Side-chain swaps in a minibinder against an Oceanithermus LysM protein

The target is a LysM peptidoglycan-binding domain-containing protein from Oceanithermus sp., or possibly one domain of it: MKTFALGVLLVLGGALAGSYRVQPGDTLWRIAVSHDVDLTVLLLLNPEAAGGLKAGTELRLPERHRVAKGETLWRIARRYGTDVATLKRLNGLQSDALAVGQELWVPPAPAASASLCRPLRRFR

The starting binder has 65 residues: MAEKYIKHLKNLIKKTDSPKFKAFLEEFIKKIEAGEFSSEEEIEKYFDEQYAANGFMEDLLALAA

This is the structural model for those sequences.
């Protein structure tokens, strides 16, 4: 099922890129496992969900970013419209040190950066 | 199938300082490994039921803080 993550994410729940619309009967646990995202990271991105999920609510899904050669937390933070402190909190990091190929949880990219990952919705 | 649930439970075990929550998570893994659940829906339902019944929302909030 991992091979359809791109297409299925766009189909499931009518979600826009980087978000998920809560369905009746969903829980944070179920959403986290089905999307293969860390539950605590999901809560950090969606603090309002701590009091309970409401169907129809849009959740921000964390994305995975693989550290490229020469990348820093600072550069990655700017790319995803966040800051170094947030990246460290999402990933439980104690220092700024990164390894090439290390996977990080990041918030979904902001709309300006989303031009690289355009939504599938078409305008005519 | 069951491996993704165990992975997520182990991640929570590593993070939590709550003995009650940790014991629940460890027992849950043992049940999954013992084959007590016949479907993913049963695994998900068990977590949801125990989570609600034991008030583990506070334990999750502590991890997200």
């Amino acid at each position: 099922m991992k091979t359809f993550a791109l297409g299925v994410l766009l189909v499931l729940g009518g979600a826009l890129a980087g978000s998920y619309r809560v369905q009746p009967g969903d829980t944070l646990w179920r959403i986290a496992v089905s999307h293969d995202v860390d539950l605590t990271v999901l809560l950090l991105l969606n603090p309002e969900a701590a009091g309970g999920l409401k169907a129809g609510t849009e959740l921000r899904l964390p994305e995975r970013h693989r550290v490229a050669k020469g990348e820093t937390l600072w550069r990655i933070a700017r790319r995803y419209g966040t800051d170094v402190a947030t990246l460290k909190r999402l990933n439980g990091l104690q220092s700024d040190a990164l390894a090439v190929g290390q996977e990080l949880w990041v918030p979904p990219a902001p709309a300006a950066s989303a031009s690289l990952c355009r939504p599938l919705r078409r305008f005519r | 199938m069951a491996e993704k649930y165990i992975k997520h439970l182990k991640n929570l075990i590593k993070k939590t300082d709550s003995p009650k929550f940790k014991a629940f998570l460890e027992e849950f893994i043992k049940k999954i490994e013992a084959g007590e659940f016949s479907s993913e829906e049963e695994i998900e339902k068990y977590f949801d039921e125990q989570y609600a019944a034991n008030g583990f929302m506070e334990d999750l909030l502590a991890l997200a803080a």

The site spans a target helix bearing W29, R30 and V33, nearby loops with T27, D36 and D38, and a largely nonpolar patch of L39, T40, L43, L44 and A50. Binder helices 1 and 3 both meet W29, while helix 4 lies along the patch.

All structures and outcomes here are computed, and no affinity has been measured. Each variant is made from, and compared with, the best design so far, called the template.

If K15D were made, would predicted binding to the target suffer?

Result: No, it would hold steady, and the template stays. This helix 1 swap gives up a salt bridge to target D38 but still hydrogen-bonds to target T40. Binder N11 gains a hydrogen bond to D38, which may offset the loss.

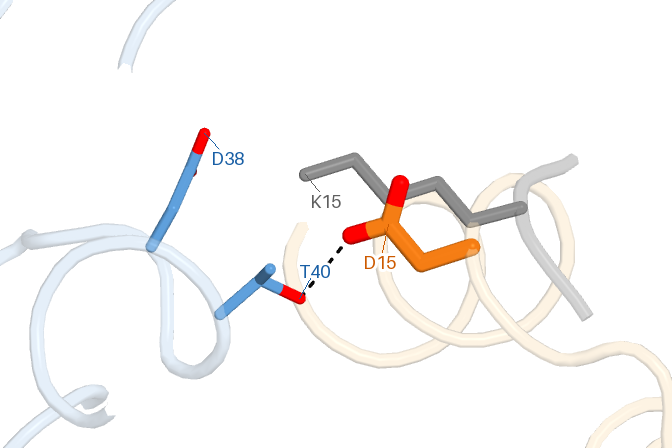
K15D, with the old side chain in gray, the new one in orange and target D38 and T40 in blue. In every panel, a dashed line is a polar contact in that particular model; the text counts only contacts that most of the models share.

Give me a call on D48I+L61N+A64V: keep, cut, or indifferent?

Result: Cut; predicted binding worsens sharply. In the template, binder D48 hydrogen-bonds to target T27, while binder L61 and A64 cover the nonpolar patch. The variant cannot be placed reliably on the target, so its contacts are unknown and no single swap takes the blame.

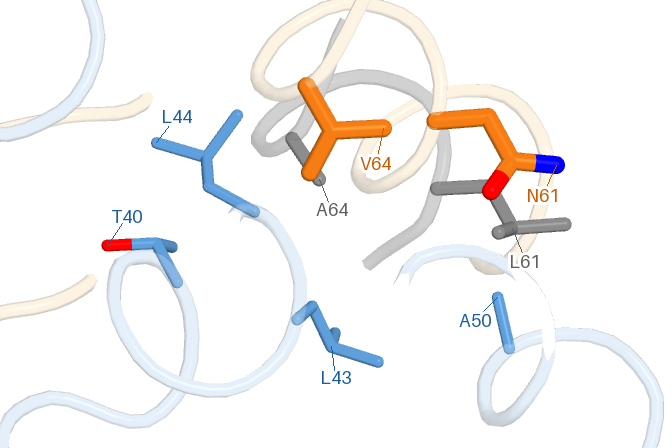
A64V and L61N beside target T40, L43, L44 and A50.

Would the F47L variant be expected to bind less well than the template?

Result: Yes, less well. The phenylalanine on binder helix 3 rests against target W29, and with leucine no dependable binding arrangement emerges. A smaller, nonaromatic side chain probably supports the broad tryptophan ring less effectively.

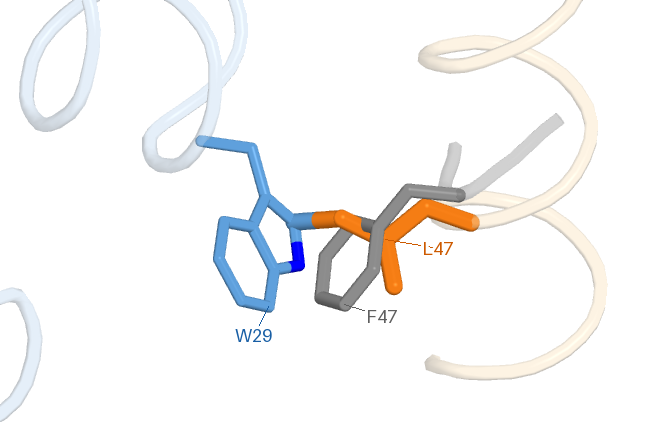
F47L next to target W29.

Would E44D+M57T+L60Y be considered an affinity-maturing change?

Result: No, it erodes predicted affinity. Binder E44 starts with a salt bridge to target R30, and binder M57 and L60 touch target G51 and L39, respectively. The new complex is too uncertain to show which swap does the harm.

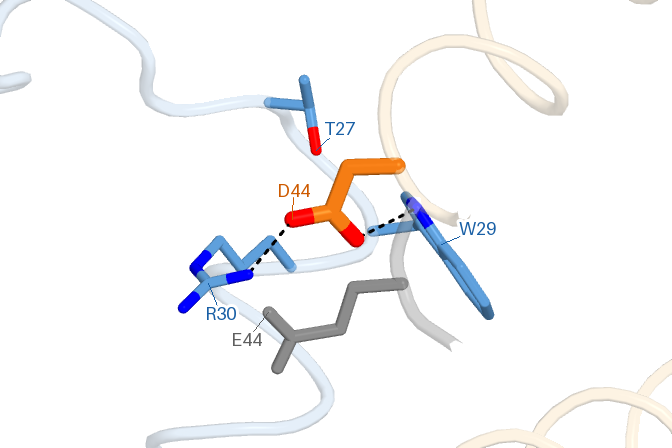
E44D near target T27, W29 and R30.

Will E44N let the binder engage the target more strongly?

Result: Yes, far more strongly by prediction, and this becomes the template. Asparagine surrenders the salt bridge to target R30 but stays against it, and now also touches and hydrogen-bonds to target W29. Binder E41 and D48, flanking it on helix 3, each gain a salt bridge to R30. A short, neutral amide seems to serve the tryptophan while its acidic neighbors take over the arginine.

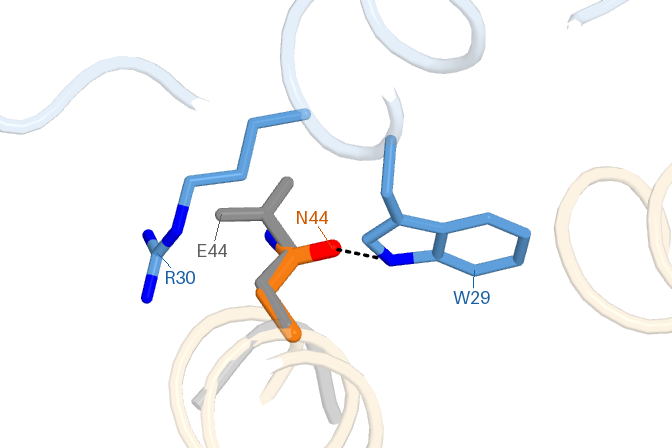
E44N with target W29 and R30.

If Y5I+N11D+E41D were made, would modelled binding suffer?

Result: Yes, it would suffer. Binder I5 still meets target W29 and V33, and binder D41 retains the salt bridge to target R30. Position 11, however, now holds a negative charge near target D38, which the asparagine only grazed. Repulsion is a plausible cause, though that swap is not tested alone.

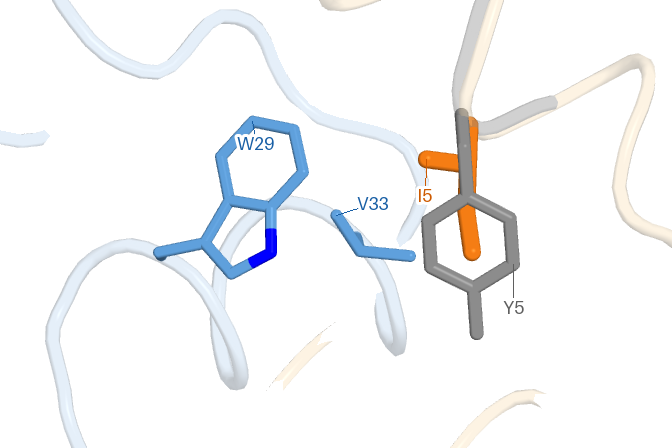
Y5I beside target W29 and V33.

What is your call on L63F: keep, cut, or indifferent?

Result: Indifferent; predicted binding is flat, and leucine stays. Either side chain leans on target T40 from helix 4, and the larger ring finds no additional partner.

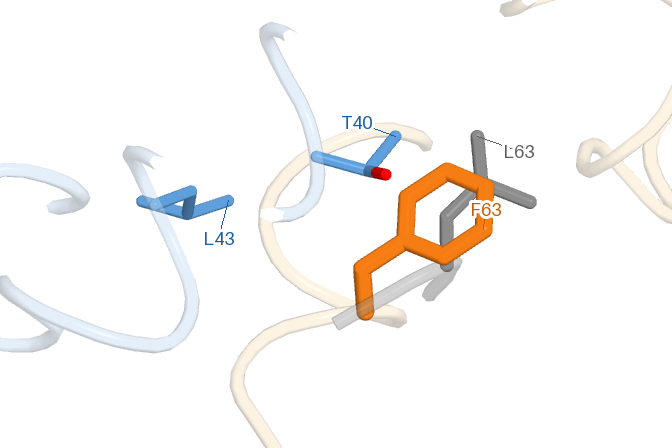
L63F near target T40 and L43.

Would the Y5R+L9N+L63Y variant bind less well than the template?

Result: Yes, it is predicted to bind far less well. Binder Y5 and L9 both lie against target W29 in the template, with binder L63 at target T40. The variant yields no trustworthy complex, but putting charged and polar groups around the tryptophan may strip away its nonpolar cover.

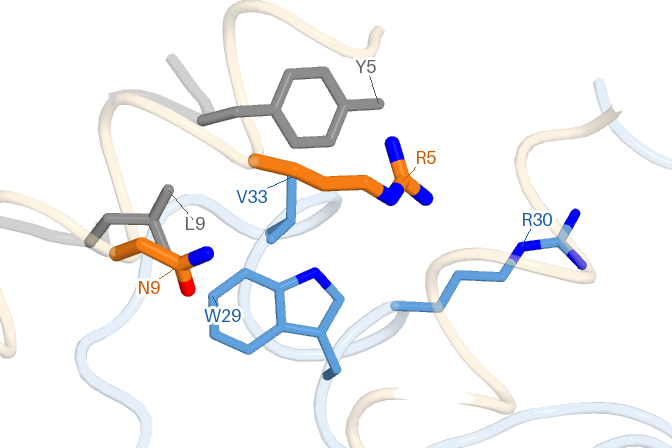
Y5R and L9N with target W29, R30 and V33.

Would L9N by itself count as affinity-maturing?

Result: No, it severely erodes computed affinity. Leucine's nonpolar contact with target W29 becomes a hydrogen bond, while binder N44 loses its own hydrogen bond to that residue. A new contact from binder F28 to W29 does not rescue the design. The exchange apparently costs good packing merely to relocate a hydrogen bond, and could be enough to account for the previous result.

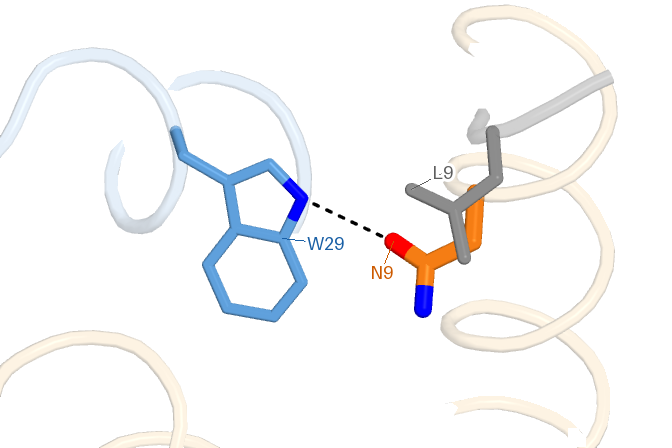
L9N beside target W29.

Will N44I give the binder a stronger hold on the target?

Result: No, a weaker one is predicted. Isoleucine still touches target W29 and R30, but its side chain cannot hydrogen-bond, and binder D48 loses its salt bridge to R30. Filling the space seems insufficient here without the polar interactions.

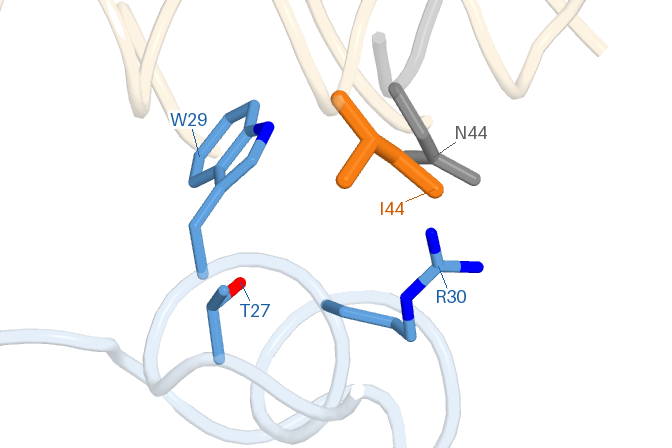
N44I among target T27, W29 and R30.

If L9Q+K45F+L61F were made, would binding suffer?

Result: Yes, predicted binding would suffer greatly. Binder Q9 still reaches target W29, position 45 loses its faint touch on target R30, and position 61 keeps target A50 but lets go of L43. A polar residue at 9 is a suspect, given L9N, although the other swaps may contribute.

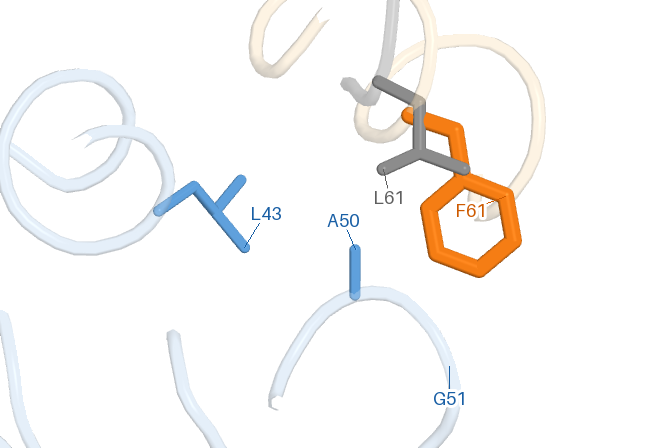
L61F near target L43, A50 and G51.

Give me a call on N44Y: keep, cut, or indifferent?

Result: Cut; modelled binding worsens. Tyrosine meets target W29 and R30 and extends to V33, yet the hydrogen bond to W29 disappears. As with isoleucine, extra nonpolar surface appears a poor substitute for that bond.

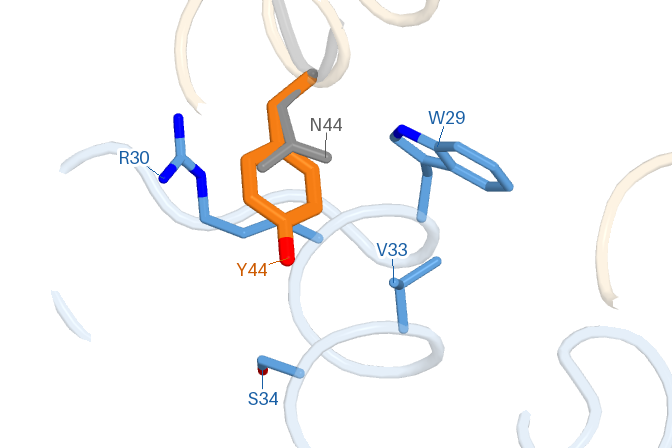
N44Y, with the old binder laid onto the new pose, near target W29, R30, V33 and S34.

Would the A64V variant bind less well than the template?

Result: No, it is predicted to bind better, and it becomes the template. Near the end of helix 4, valine keeps alanine's contacts with target L43 and L44, adds T40, and makes a backbone hydrogen bond with target R89. Its extra methyl groups likely fill out the patch. The same swap appeared in D48I+L61N+A64V, so a losing combination need not condemn each member.

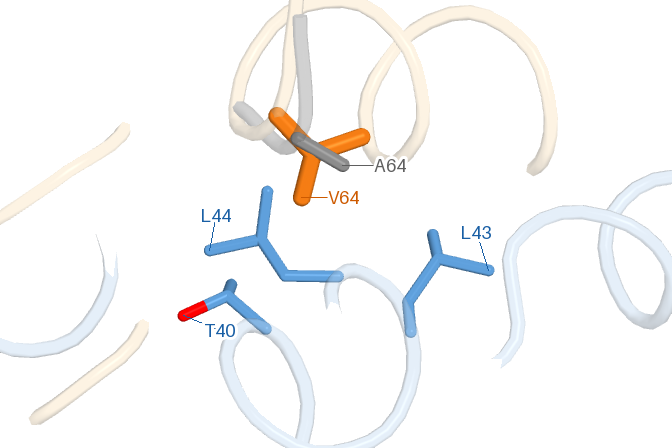
A64V with target T40, L43 and L44.

Would Y5H+H8F+L12I be considered affinity-maturing?

Result: No, predicted affinity falls steeply. Binder positions 5 and 12 keep their partners. At 8, phenylalanine adds contacts with target A32 and V37 but loses histidine's hydrogen bond to target D36. A nonpolar ring against that carboxylate may be costly, though the three swaps cannot be separated.

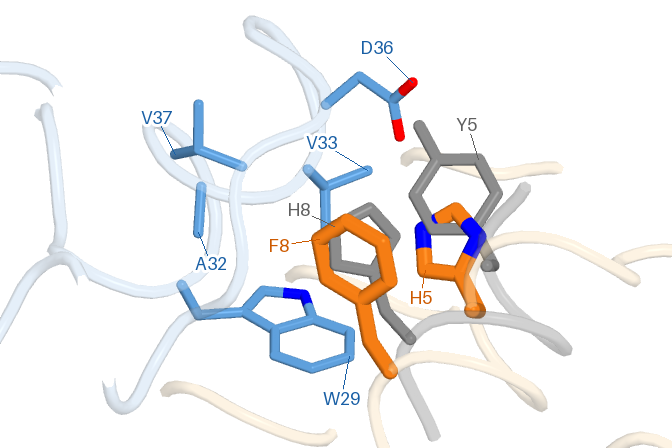
H8F and Y5H beside target W29, A32, V33, D36 and V37.

Will Y5Q+K10R+Y51F let the binder engage the target more strongly?

Result: Yes, more strongly in the prediction, and all three swaps enter the template. Glutamine meets target W29 and V33 as tyrosine did, while binder positions 10 and 51 make no consistent target contact before or after. Binder H8 gains contact with target A32, and binder M57 with target A50, as binder K4 draws back from target V33. The fit may shift subtly, but the contacts do not reveal which swap helps.

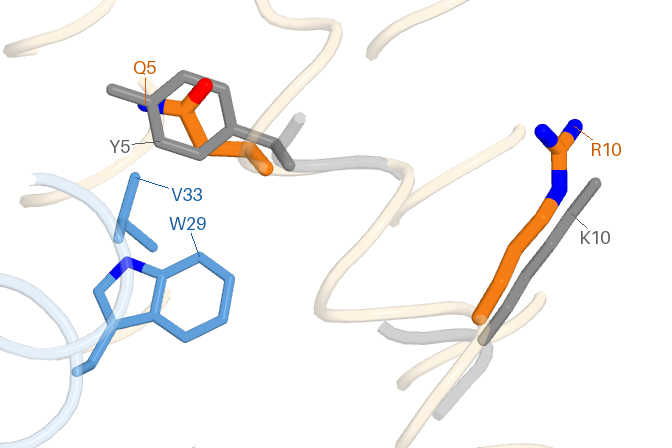
Y5Q and K10R, shown with target W29 and V33.

If L9F were made, would computed binding suffer?

Result: Yes, it would. The ring still lies against target W29, but binder H8 loses its packing against target D36, and binder L12 against target L39. The added bulk may nudge helix 1 out of place, suggesting that size matters here along with nonpolar character.

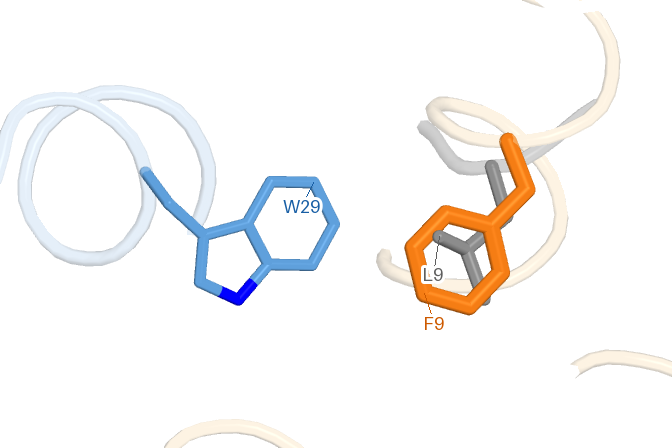
L9F next to target W29.

How would you call K4A: keep, cut, or indifferent?

Result: Indifferent; expected binding is flat, so lysine remains. It only brushes target V33 and S34 from the start of helix 1, and alanine still skims V33, so there seems little to lose.

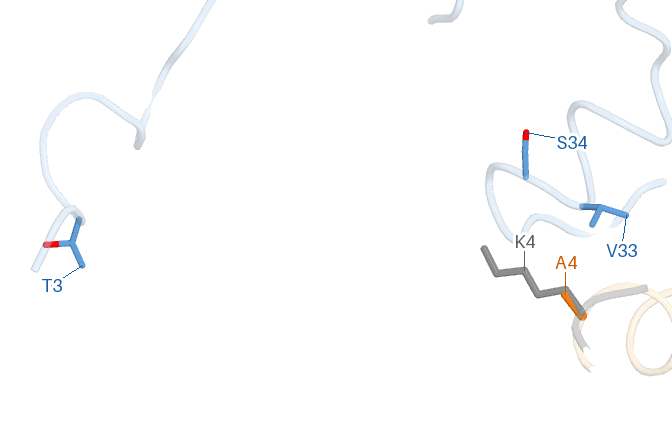
K4A near target T3, V33 and S34.

Would the D48K variant bind less well than the template?

Result: Yes, less well by prediction. Lysine stays against target T27 but loses aspartate's hydrogen bond to it and the salt bridge to target R30. Binder N44 also slips off R30. Reversing the charge probably unsettles the polar network around this arginine.

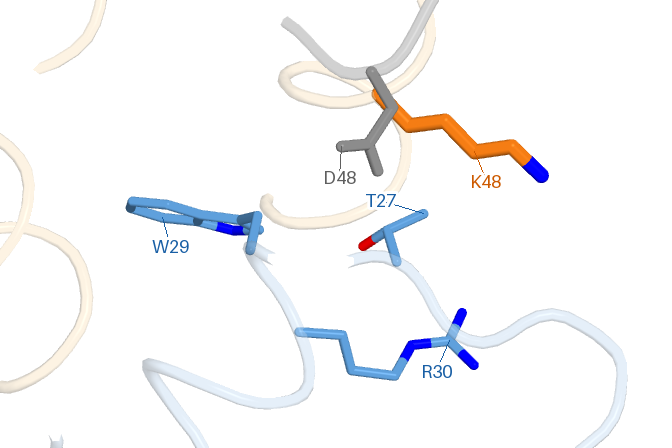
D48K with target T27, W29 and R30.

Would K45H be an affinity-maturing change?

Result: No, predicted affinity stays flat, and the template is unchanged. Both side chains make only glancing contact with target R30, consistent with a peripheral spot on helix 3.

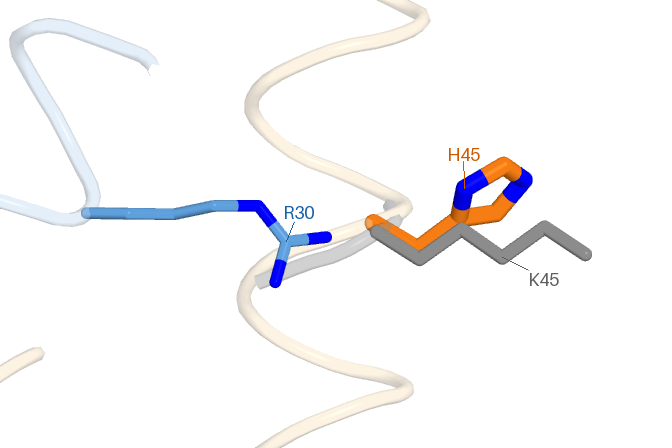
K45H beside target R30.

The best design overall carries Y5Q+K10R+E44N+Y51F+A64V. Its interface is modelled with confidence, and it is predicted to bind far better than the start: MAEKQIKHLRNLIKKTDSPKFKAFLEEFIKKIEAGEFSSEEEINKYFDEQFAANGFMEDLLALVA

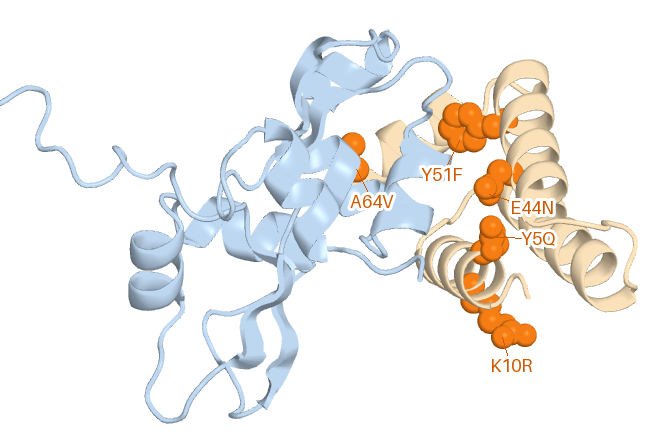
The final complex, with the target in pale blue, the binder in pale orange and side chains that differ from the start as orange spheres.

What, then, does this target want? Around its W29, the predictions favor leucine at binder position 9, phenylalanine at 47 and a hydrogen-bonding asparagine at 44. Polar or bulkier residues at 9, leucine at 47, and glutamate, isoleucine or tyrosine at 44 all fare worse. Position 5 need not be aromatic. Histidine at 8, which ends up hydrogen-bonded to the backbone of target A32 and V37, looks worth retaining, although it is never swapped alone.

Near target R30, the favored design has acids at binder positions 41 and 48, and lysine at 48 is to be avoided. An acid at binder 11, facing target D38, is suspect, whereas one at 15 is tolerated.

Over the target's nonpolar patch, the predictions favor valine over alanine at binder 64, alongside the retained L12, M57, L60 and L61, whose individual importance is untested. Binder positions 4, 45 and 63 accept the single swaps tried with little predicted effect.